# Substitutions in a minibinder against a nuclear transport factor 2 family protein

The target was a nuclear transport factor 2 family protein.

Target sequence: MSSTEDVLDHHLDAFGAQDMEENLKDYGEDSVLITHSDVFRGIDEIEGAFEAFFEEFDHSDTELSVDRKVIEGDVAYITWNAETPENVYEFATDTFLIRDGAIETQTLGAVVSPKD

Starting binder sequence: SELREIYERNLAEVEEILGPERFAELMREPGFPPGSEFVRRARELAGDDLPPEDYVEIRKRYVAARDAREAFLQ

In silico complex, binder last:
């Protein structure tokens, strides 16, 4: 298993467990998370982004499925879908640039439909 | 009740994964914290004695039990 895949799998496990301490081990001071509306730079800002995700997913009636996982060199790519009490994530994707055992850059895009 | 059954079943599964001593230590703390906090405490106790997928299952089962209890108490 490549170190890129090891980091991705650790990230997916940490998110699935809502384990912030383990999740943040995959990021560094220069890490960047890019979404459609925001850029989070460094561990403290990235922690804030994941705190919001963990809050939204902290319900027994949430669902989350990883639909595709691709590893190409230093790049990891996933697609996923989810449903929470507040939203349906009809299609979502992340791309991760993983260098030296850490996520250097991550992008997140999603088609999100608010629930009434 | 069905909600009490859901609560009891999911906590029993958490205990099965952690073992009775760690489970008792975690449940000594008052309140029902967010899933992320419960898992943080569980990892403090069990560390690498459990594989990563067990922590995913612990979170899932704990959150189900907590939500059933909250609904039961409504």
């Amino acid at each position: 298993m490549s170190s890129t895949e090891d980091v991705l799998d650790h990230h997916l496990d940490a998110f699935g467990a809502q384990d912030m301490e383990e999740n943040l081990k995959d990021y560094g001071e220069d890490s960047v998370l890019i979404t459609h509306s925001d850029v989070f730079r460094g561990i403290d800002e990235i922690e804030g982004a994941f705190e919001a995700f963990f809050e939204e997913f902290d319900h027994s009636d949430t669902e989350l499925s990883v639909d595709r996982k691709v590893i190409e060199g230093d790049v990891a790519y996933i697609t996923w879908n989810a449903e929470t009490p507040e939203n349906v994530y009809e299609f979502a994707t992340d791309t991760f640039l993983i260098r030296d055992g850490a996520i250097e850059t991550q992008t997140l895009g999603a088609v999100v439909s608010p629930k009434d | 009740s069905e909600l009490r059954e859901i609560y009891e079943r999911n906590l029993a599964e958490v205990e099965e994964i952690l073992g009775p001593e760690r489970f008792a230590e975690l449940m000594r703390e008052p309140g029902f914290p967010p899933g992320s906090e419960f898992v943080r405490r569980a990892r403090e106790l069990a560390g690498d004695d459990l594989p990563p997928e067990d922590y995913v299952e612990i979170r899932k089962r704990y959150v189900a039990a907590r939500d059933a209890r909250e609904a039961f108490l409504q």

All structures and binding outcomes described here were computed, and none rests on an experimental measurement.

## Phe72Leu

Binder Phe72, in helix 4, had no persistent contact with the target. Its replacement by leucine was predicted to improve binding over the starting design, and this variant became the current lead. Leu72 also stayed clear of the target, so the contacts did not explain the gain.

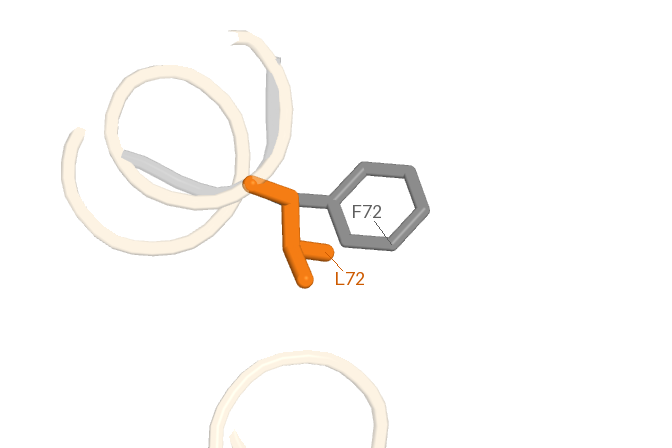
Phe72Leu, with the old side chain in gray and the new in orange; target residues, blue in close-ups, are too distant to appear here. In every panel, a dashed line is a polar contact in that particular model; some don't hold up in repeat predictions, and the text doesn't count them.

## Gly35Tyr

Binder Gly35, in helix 3, hydrogen-bonded through its backbone to target Asp58. Tyrosine here was predicted to impair binding severely and was not kept. The variant could not be placed reliably on the target. Glycine probably allowed a close backbone approach that left no room for an aromatic ring.

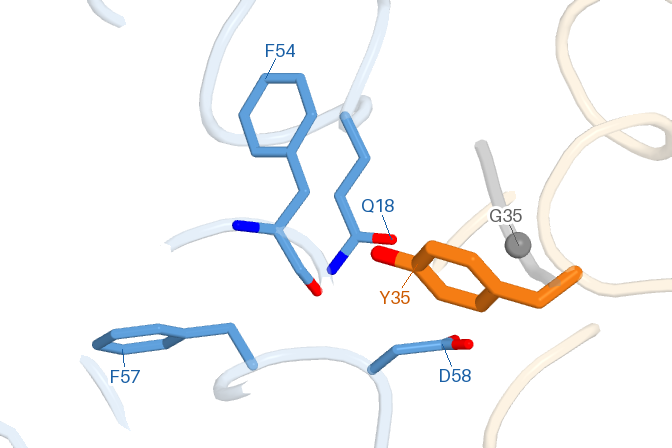
Gly35Tyr superimposed on the lead's pose, with target Gln18, Phe54, Phe57 and Asp58.

## Arg59Asn

Binder Arg59, in helix 4, hydrogen-bonded to the backbone of target Gly16 and lay against Ala17 and Gln18. The asparagine variant greatly underperformed the current lead in silico and was discarded. No dependable binding mode emerged. In this background, the shorter, neutral side chain may have been unable to replace the arginine's contacts.

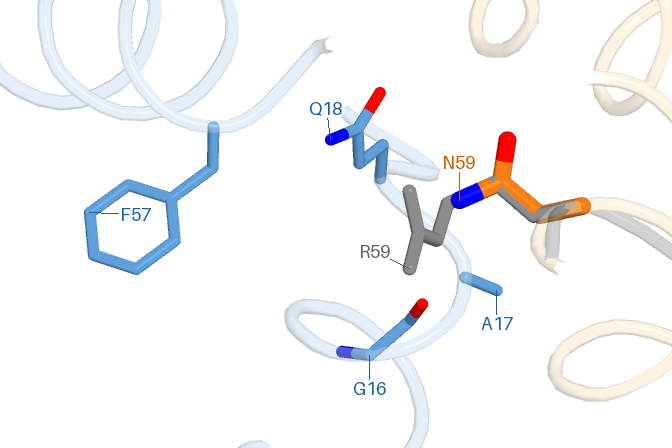
Arg59Asn superimposed on the lead's pose, with target Gly16, Ala17, Gln18 and Phe57.

## Asn10Asp/Pro34Ser/Val39Ser

In the binder, Asn10 of helix 1 made no lasting target contact, the loop residue Pro34 grazed target Asp58, and Val39 of helix 3 rested against target Ala17 and Asp19. The triple substitution was predicted to strengthen binding and became the current lead.

Asp10 remained off the interface and Ser34 stayed marginal, whereas Ser39 hydrogen-bonded to the backbone of target Ala17. Binder Ser36 also gained a hydrogen bond to the backbone of target Gln18, and binder Arg59 settled against target Gly16. A small hydroxyl side chain plausibly suited this exposed stretch of backbone, although no substitution was tested separately.

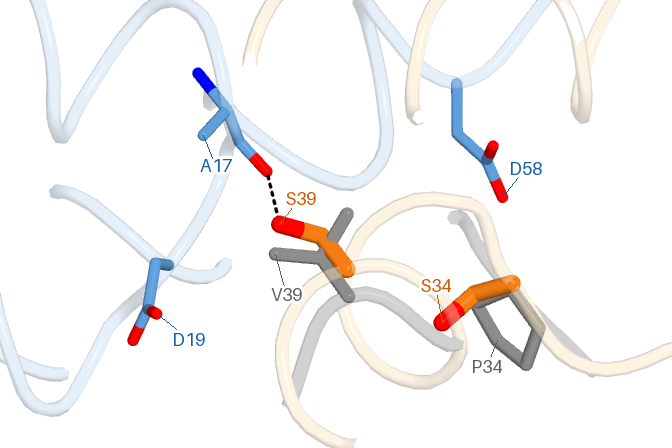
Val39Ser and Pro34Ser, with target Ala17, Asp19 and Asp58.

## Arg59Asn in the Ser39 background

Binder Arg59, now lying against target Gly16, Ala17 and Gln18 and still bonded to the Gly16 backbone, was again changed to asparagine. This was predicted to weaken binding sharply, and the current lead stood. The complex was again poorly defined, suggesting that the new serine hydrogen bonds could not compensate for the arginine.

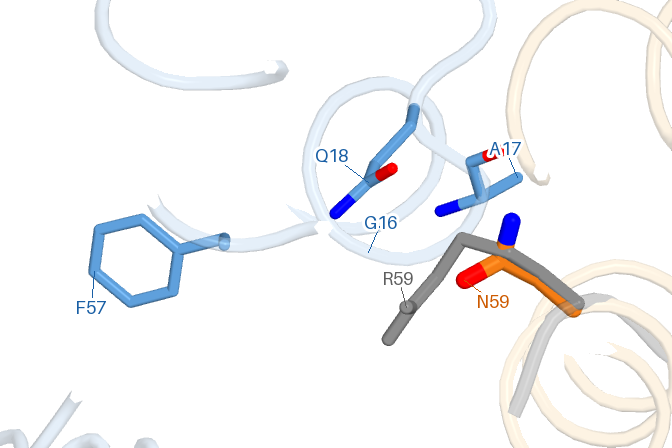
Arg59Asn overlaid on the updated lead's pose, with target Gly16, Ala17, Gln18 and Phe57.

## Phe32Met

Binder Phe32 occupied a loop and did not consistently touch the target. The methionine variant performed about as well as the current lead in silico and was not adopted. Met32 likewise formed no stable contact, consistent with a tolerated exchange of hydrophobic residues outside the interface.

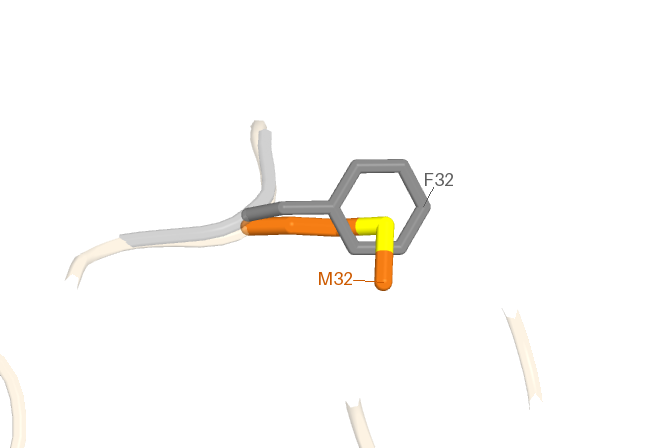
Phe32Met, with no target residue near enough to be shown.

## Asp67Glu

Binder Asp67, in helix 4, sat against target Ser60 and hydrogen-bonded to both its backbone and its side chain. Lengthening it to glutamate was predicted to impair binding greatly, so aspartate was retained.

Glu67 preserved these interactions and also reached target His59. Elsewhere, binder Arg43 gained a salt bridge to target Glu22, but binder Val56 lost contact with target Asp13, and binder Glu44 came close to the like-charged target Glu21. Accommodating the extra methylene may have shifted the binder at a cost to the rest of the interface.

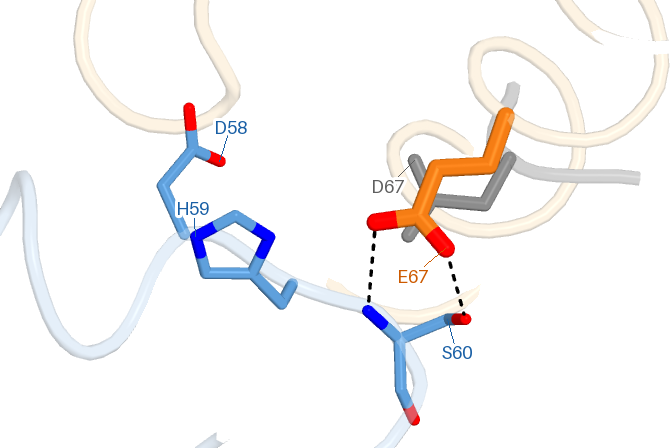
Asp67Glu, with target Asp58, His59 and Ser60.

## Arg43Gln/Tyr55Phe/Arg59Gln

Binder Arg43, in helix 3, contacted target Asp19 and Glu22, forming a salt bridge with the former. In binder helix 4, Tyr55 brushed target Ala17, and Arg59 engaged target Gly16 through Gln18. The combined variant underperformed in silico by a wide margin and was dropped. It had no reliable bound position. Removing two positive charges facing an acidic surface was a plausible cause, but the individual effects could not be separated.

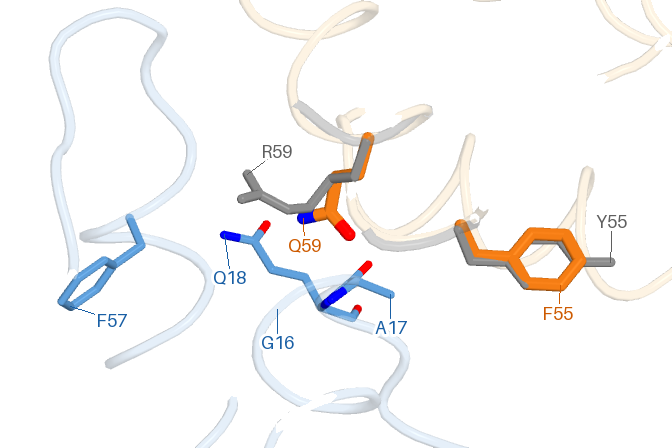
Arg59Gln and Tyr55Phe overlaid on the lead's pose, with target Gly16, Ala17, Gln18 and Phe57.

## Ser36Tyr

Binder Ser36, in helix 3, nestled against target Gln18 and hydrogen-bonded to its backbone. Tyrosine was predicted to weaken binding drastically and was rejected. With the binder's placement uncertain, no new contacts could be assigned. The ring was probably too large for this site and would have carried its hydroxyl far beyond the serine's position.

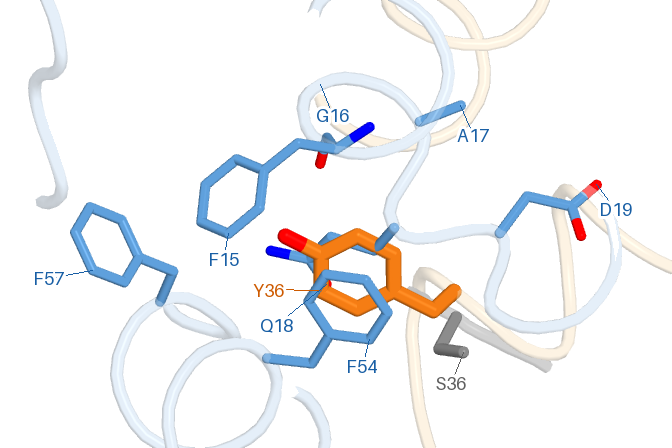
Ser36Tyr overlaid on the lead's pose, with target Phe15 through Asp19, Phe54 and Phe57.

## Gly35Lys

Lysine replaced binder Gly35, whose backbone bonded to target Asp58. The variant heavily underperformed the current lead in silico, and glycine was kept. No trustworthy arrangement of the complex was obtained. Although lysine could in principle pair with the aspartate, it fared like tyrosine, suggesting that space mattered more here than complementary charge.

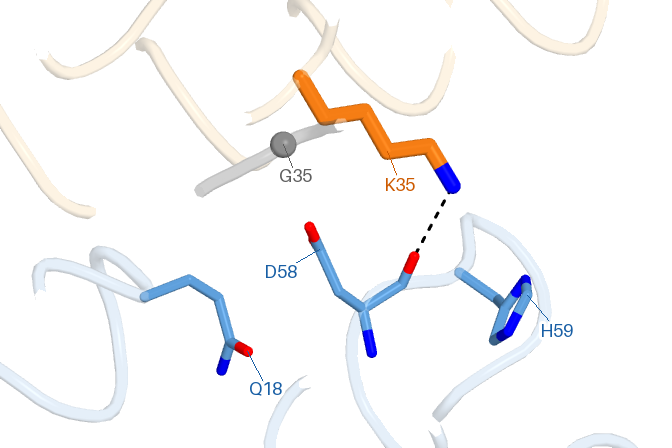
Gly35Lys, with target Gln18, Asp58 and His59.

## Arg66Glu

Binder Arg66, in helix 4, formed a salt bridge with target Asp58 and a hydrogen bond to its backbone. The charge reversal was predicted to impair binding severely and was not carried forward. The binding mode was left unresolved. Glutamate could not donate the arginine's hydrogen bond and probably repelled the target aspartate.

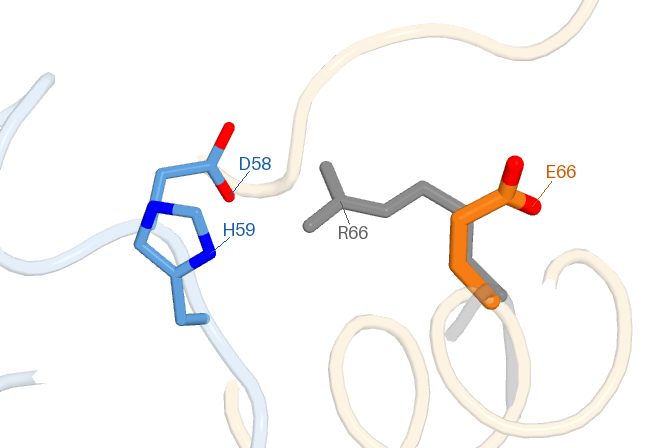
Arg66Glu superimposed on the lead's pose, with target Asp58 and His59.

## Arg40Asn

Binder Arg40, in helix 3, made only glancing contact with target Asp19 and Glu21. Asparagine was predicted to weaken binding greatly, leaving the current lead unchanged. The variant found no convincing position on the target. Such light contacts did not account for so large a loss, though the arginine may have supplied longer-range attraction to the acidic patch or helped stabilize the helix.

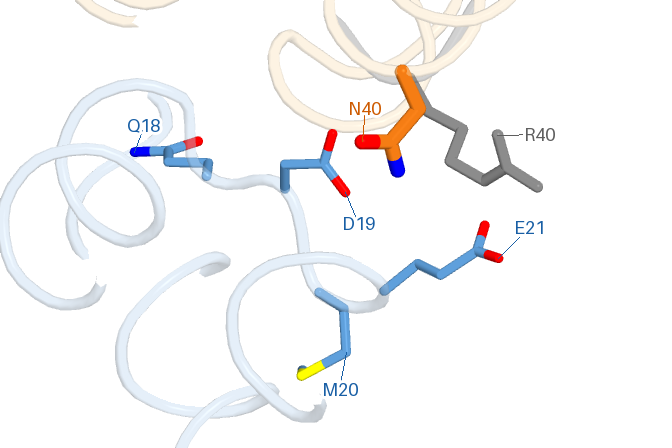
Arg40Asn superimposed on the lead's pose, with target Gln18, Asp19, Met20 and Glu21.

## Ser36Thr/Arg40Lys/Arg43Ile

These substitutions all fell in binder helix 3, where Ser36 bonded to target Gln18, Arg40 skimmed target Asp19 and Glu21, and Arg43 formed the salt bridge to target Asp19. The variant greatly underperformed in silico and was set aside. Its interface could not be modelled with confidence. Lysine preserved a charge, but isoleucine could not form the salt bridge, and threonine's added methyl may have crowded position 36; any of the three could have contributed.

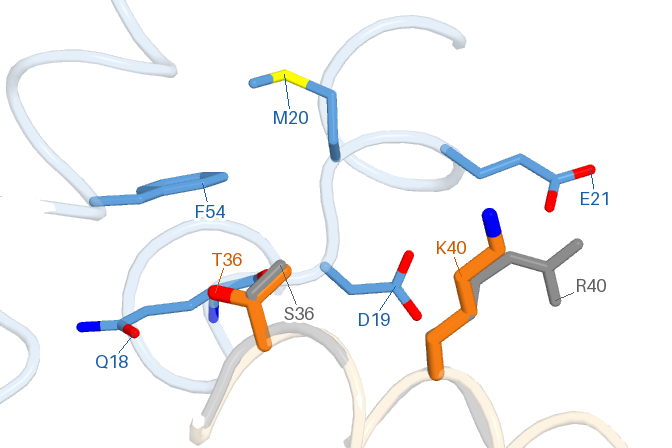
Ser36Thr and Arg40Lys overlaid on the lead's pose, with target Gln18 through Glu21 and Phe54.

## Ile6Ala/Phe32Met/Arg59Asn

Binder Ile6, in helix 1, and the loop residue Phe32 lacked stable target contacts, while Arg59 bonded to the backbone of target Gly16 and lay along Gly16 through Gln18. Together, the substitutions were predicted to improve binding, and the variant became the current lead.

Ala6 and Met32 remained off the interface. Asn59 rested against target Ala17 and Gln18, hydrogen-bonding to the Ala17 backbone and to Gln18, as suits an amide that can both donate and accept. Binder Ser36 lost its bond to the target Gln18 backbone, and binder Arg43 lost its packing against target Asp19 while keeping the salt bridge.

Arg59Asn alone had twice been strongly unfavorable and Phe32Met alone neutral, so the effect depended on context. Ile6Ala, perhaps with Phe32Met, may have adjusted the binder's internal packing so that the shorter side chain could reach the target, but no variant isolated this.

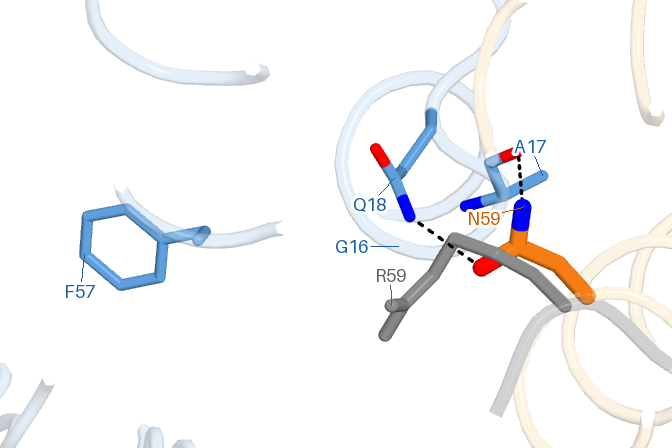
Arg59Asn, with target Gly16, Ala17, Gln18 and Phe57.

## Val63Leu

Binder Val63, in helix 4, fitted against target His59 and Ser60. Leucine was predicted to weaken binding sharply, and valine was retained. No well-defined complex resulted. Since both residues are hydrophobic, the likelier problem was shape, with the longer leucine holding the helix away from the target loop.

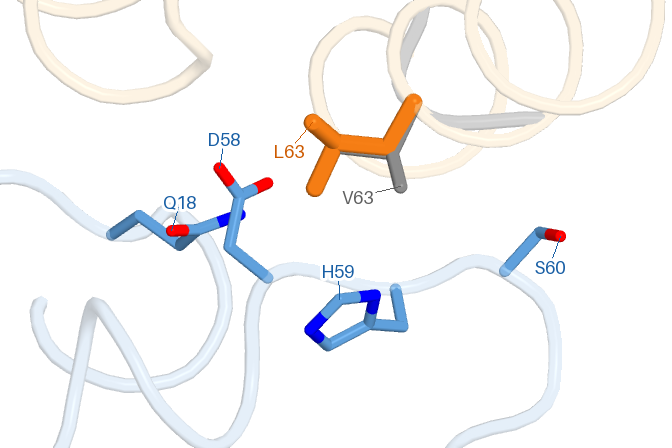
Val63Leu superimposed on the lead's pose, with target Gln18, Asp58, His59 and Ser60.

## Ser36Asp/Arg43Lys/Tyr55Phe

Binder Ser36 touched target Gln18, binder Arg43 paired with target Asp19 and lay against Glu22, and binder Tyr55 just reached target Ala17. Changing all three was predicted to impair binding greatly, and the current lead was kept. The variant's bound orientation was indeterminate. Aspartate may have been repelled by the acidic surface, and lysine may not have matched arginine's geometry. Tyr55Phe was never tested alone, so its role remained unknown.

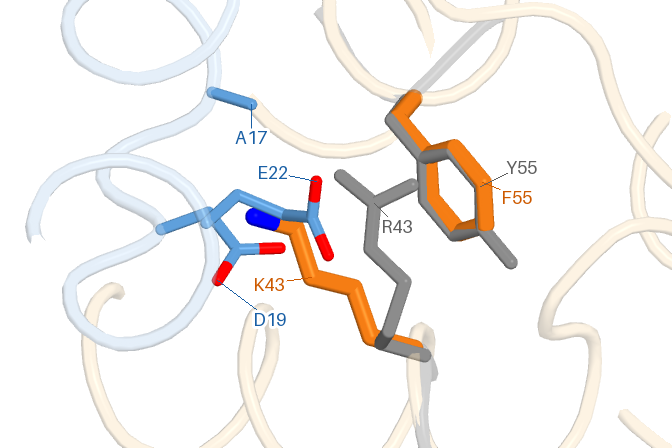
Arg43Lys and Tyr55Phe overlaid on the lead's pose, with target Ala17, Asp19 and Glu22.

## Ser39Val/Glu53Ser/Asn59Arg

Binder Ser39 and Asn59 both hydrogen-bonded to the backbone of target Ala17, and also engaged target Asp19 and Gln18, respectively. Binder Glu53, in helix 4, had no persistent contact. The triple variant underperformed the current lead in silico and was not adopted.

Val39 lay against target Ala17 and Asp19, and Arg59 recovered its bond to the target Gly16 backbone. Binder Ser36 regained its bond to the target Gln18 backbone, and binder Arg43 its packing against target Asp19. These restored contacts may have been worth less than the lost hydrogen bonds, although Glu53Ser could also have contributed.

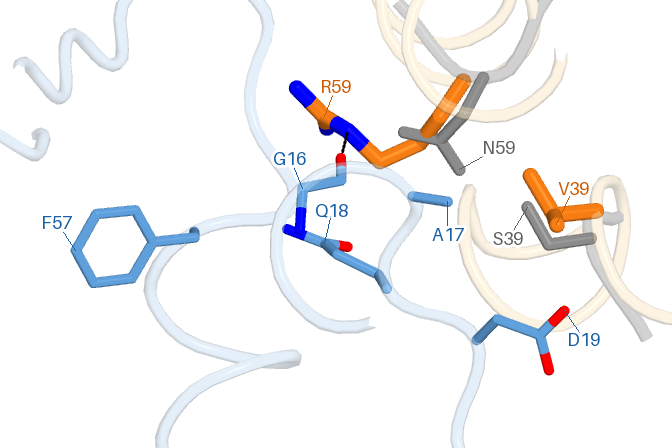
Asn59Arg and Ser39Val, with target Gly16 through Asp19 and Phe57.

## Ile6Ala/Asn10Asp/Phe32Met/Pro34Ser/Val39Ser/Arg59Asn/Phe72Leu

The best design carried these seven substitutions. It far outperformed the starting design in silico, and its interface was modelled with confidence.

Final binder sequence: SELREAYERDLAEVEEILGPERFAELMREPGMPSGSEFSRRARELAGDDLPPEDYVEINKRYVAARDAREALLQ

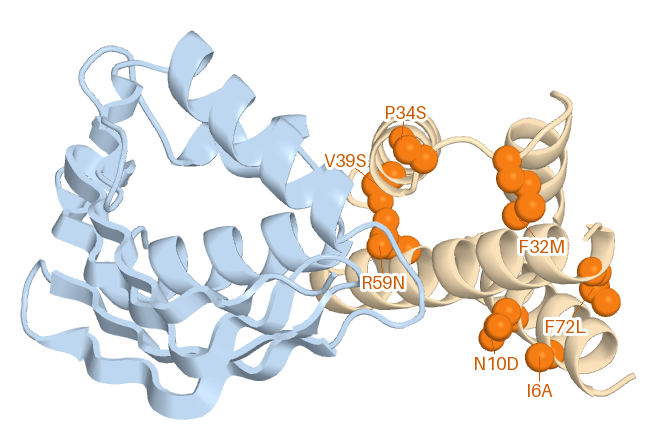
The final complex, with the target in pale blue, the binder in pale orange and side chains that differ from the start as orange spheres.

The predictions favored a binder whose helices 3 and 4 fitted closely against two target segments, Asp13 through Glu22 and Asp58 through Ser60. On binder helix 3, they favored small residues: Gly35 at target Asp58, Ser36 at target Gln18, and Ser39 bonded to the target Ala17 backbone. On binder helix 4, Pro52, Val56 and Val63 supplied compact nonpolar surfaces, although the first two were never varied, and the short Asp67 was preferred at target Ser60. Arginines at binder positions 40, 43 and 66 complemented the target's acidic residues. Binder position 59 called for a hydrogen-bond donor able to reach the target backbone, with asparagine favored only alongside Ile6Ala/Phe32Met.

The predictions argued against added bulk at binder positions 35, 36 and 63, a longer acid at 67, and loss or reversal of positive charge opposite target Asp19 and Asp58.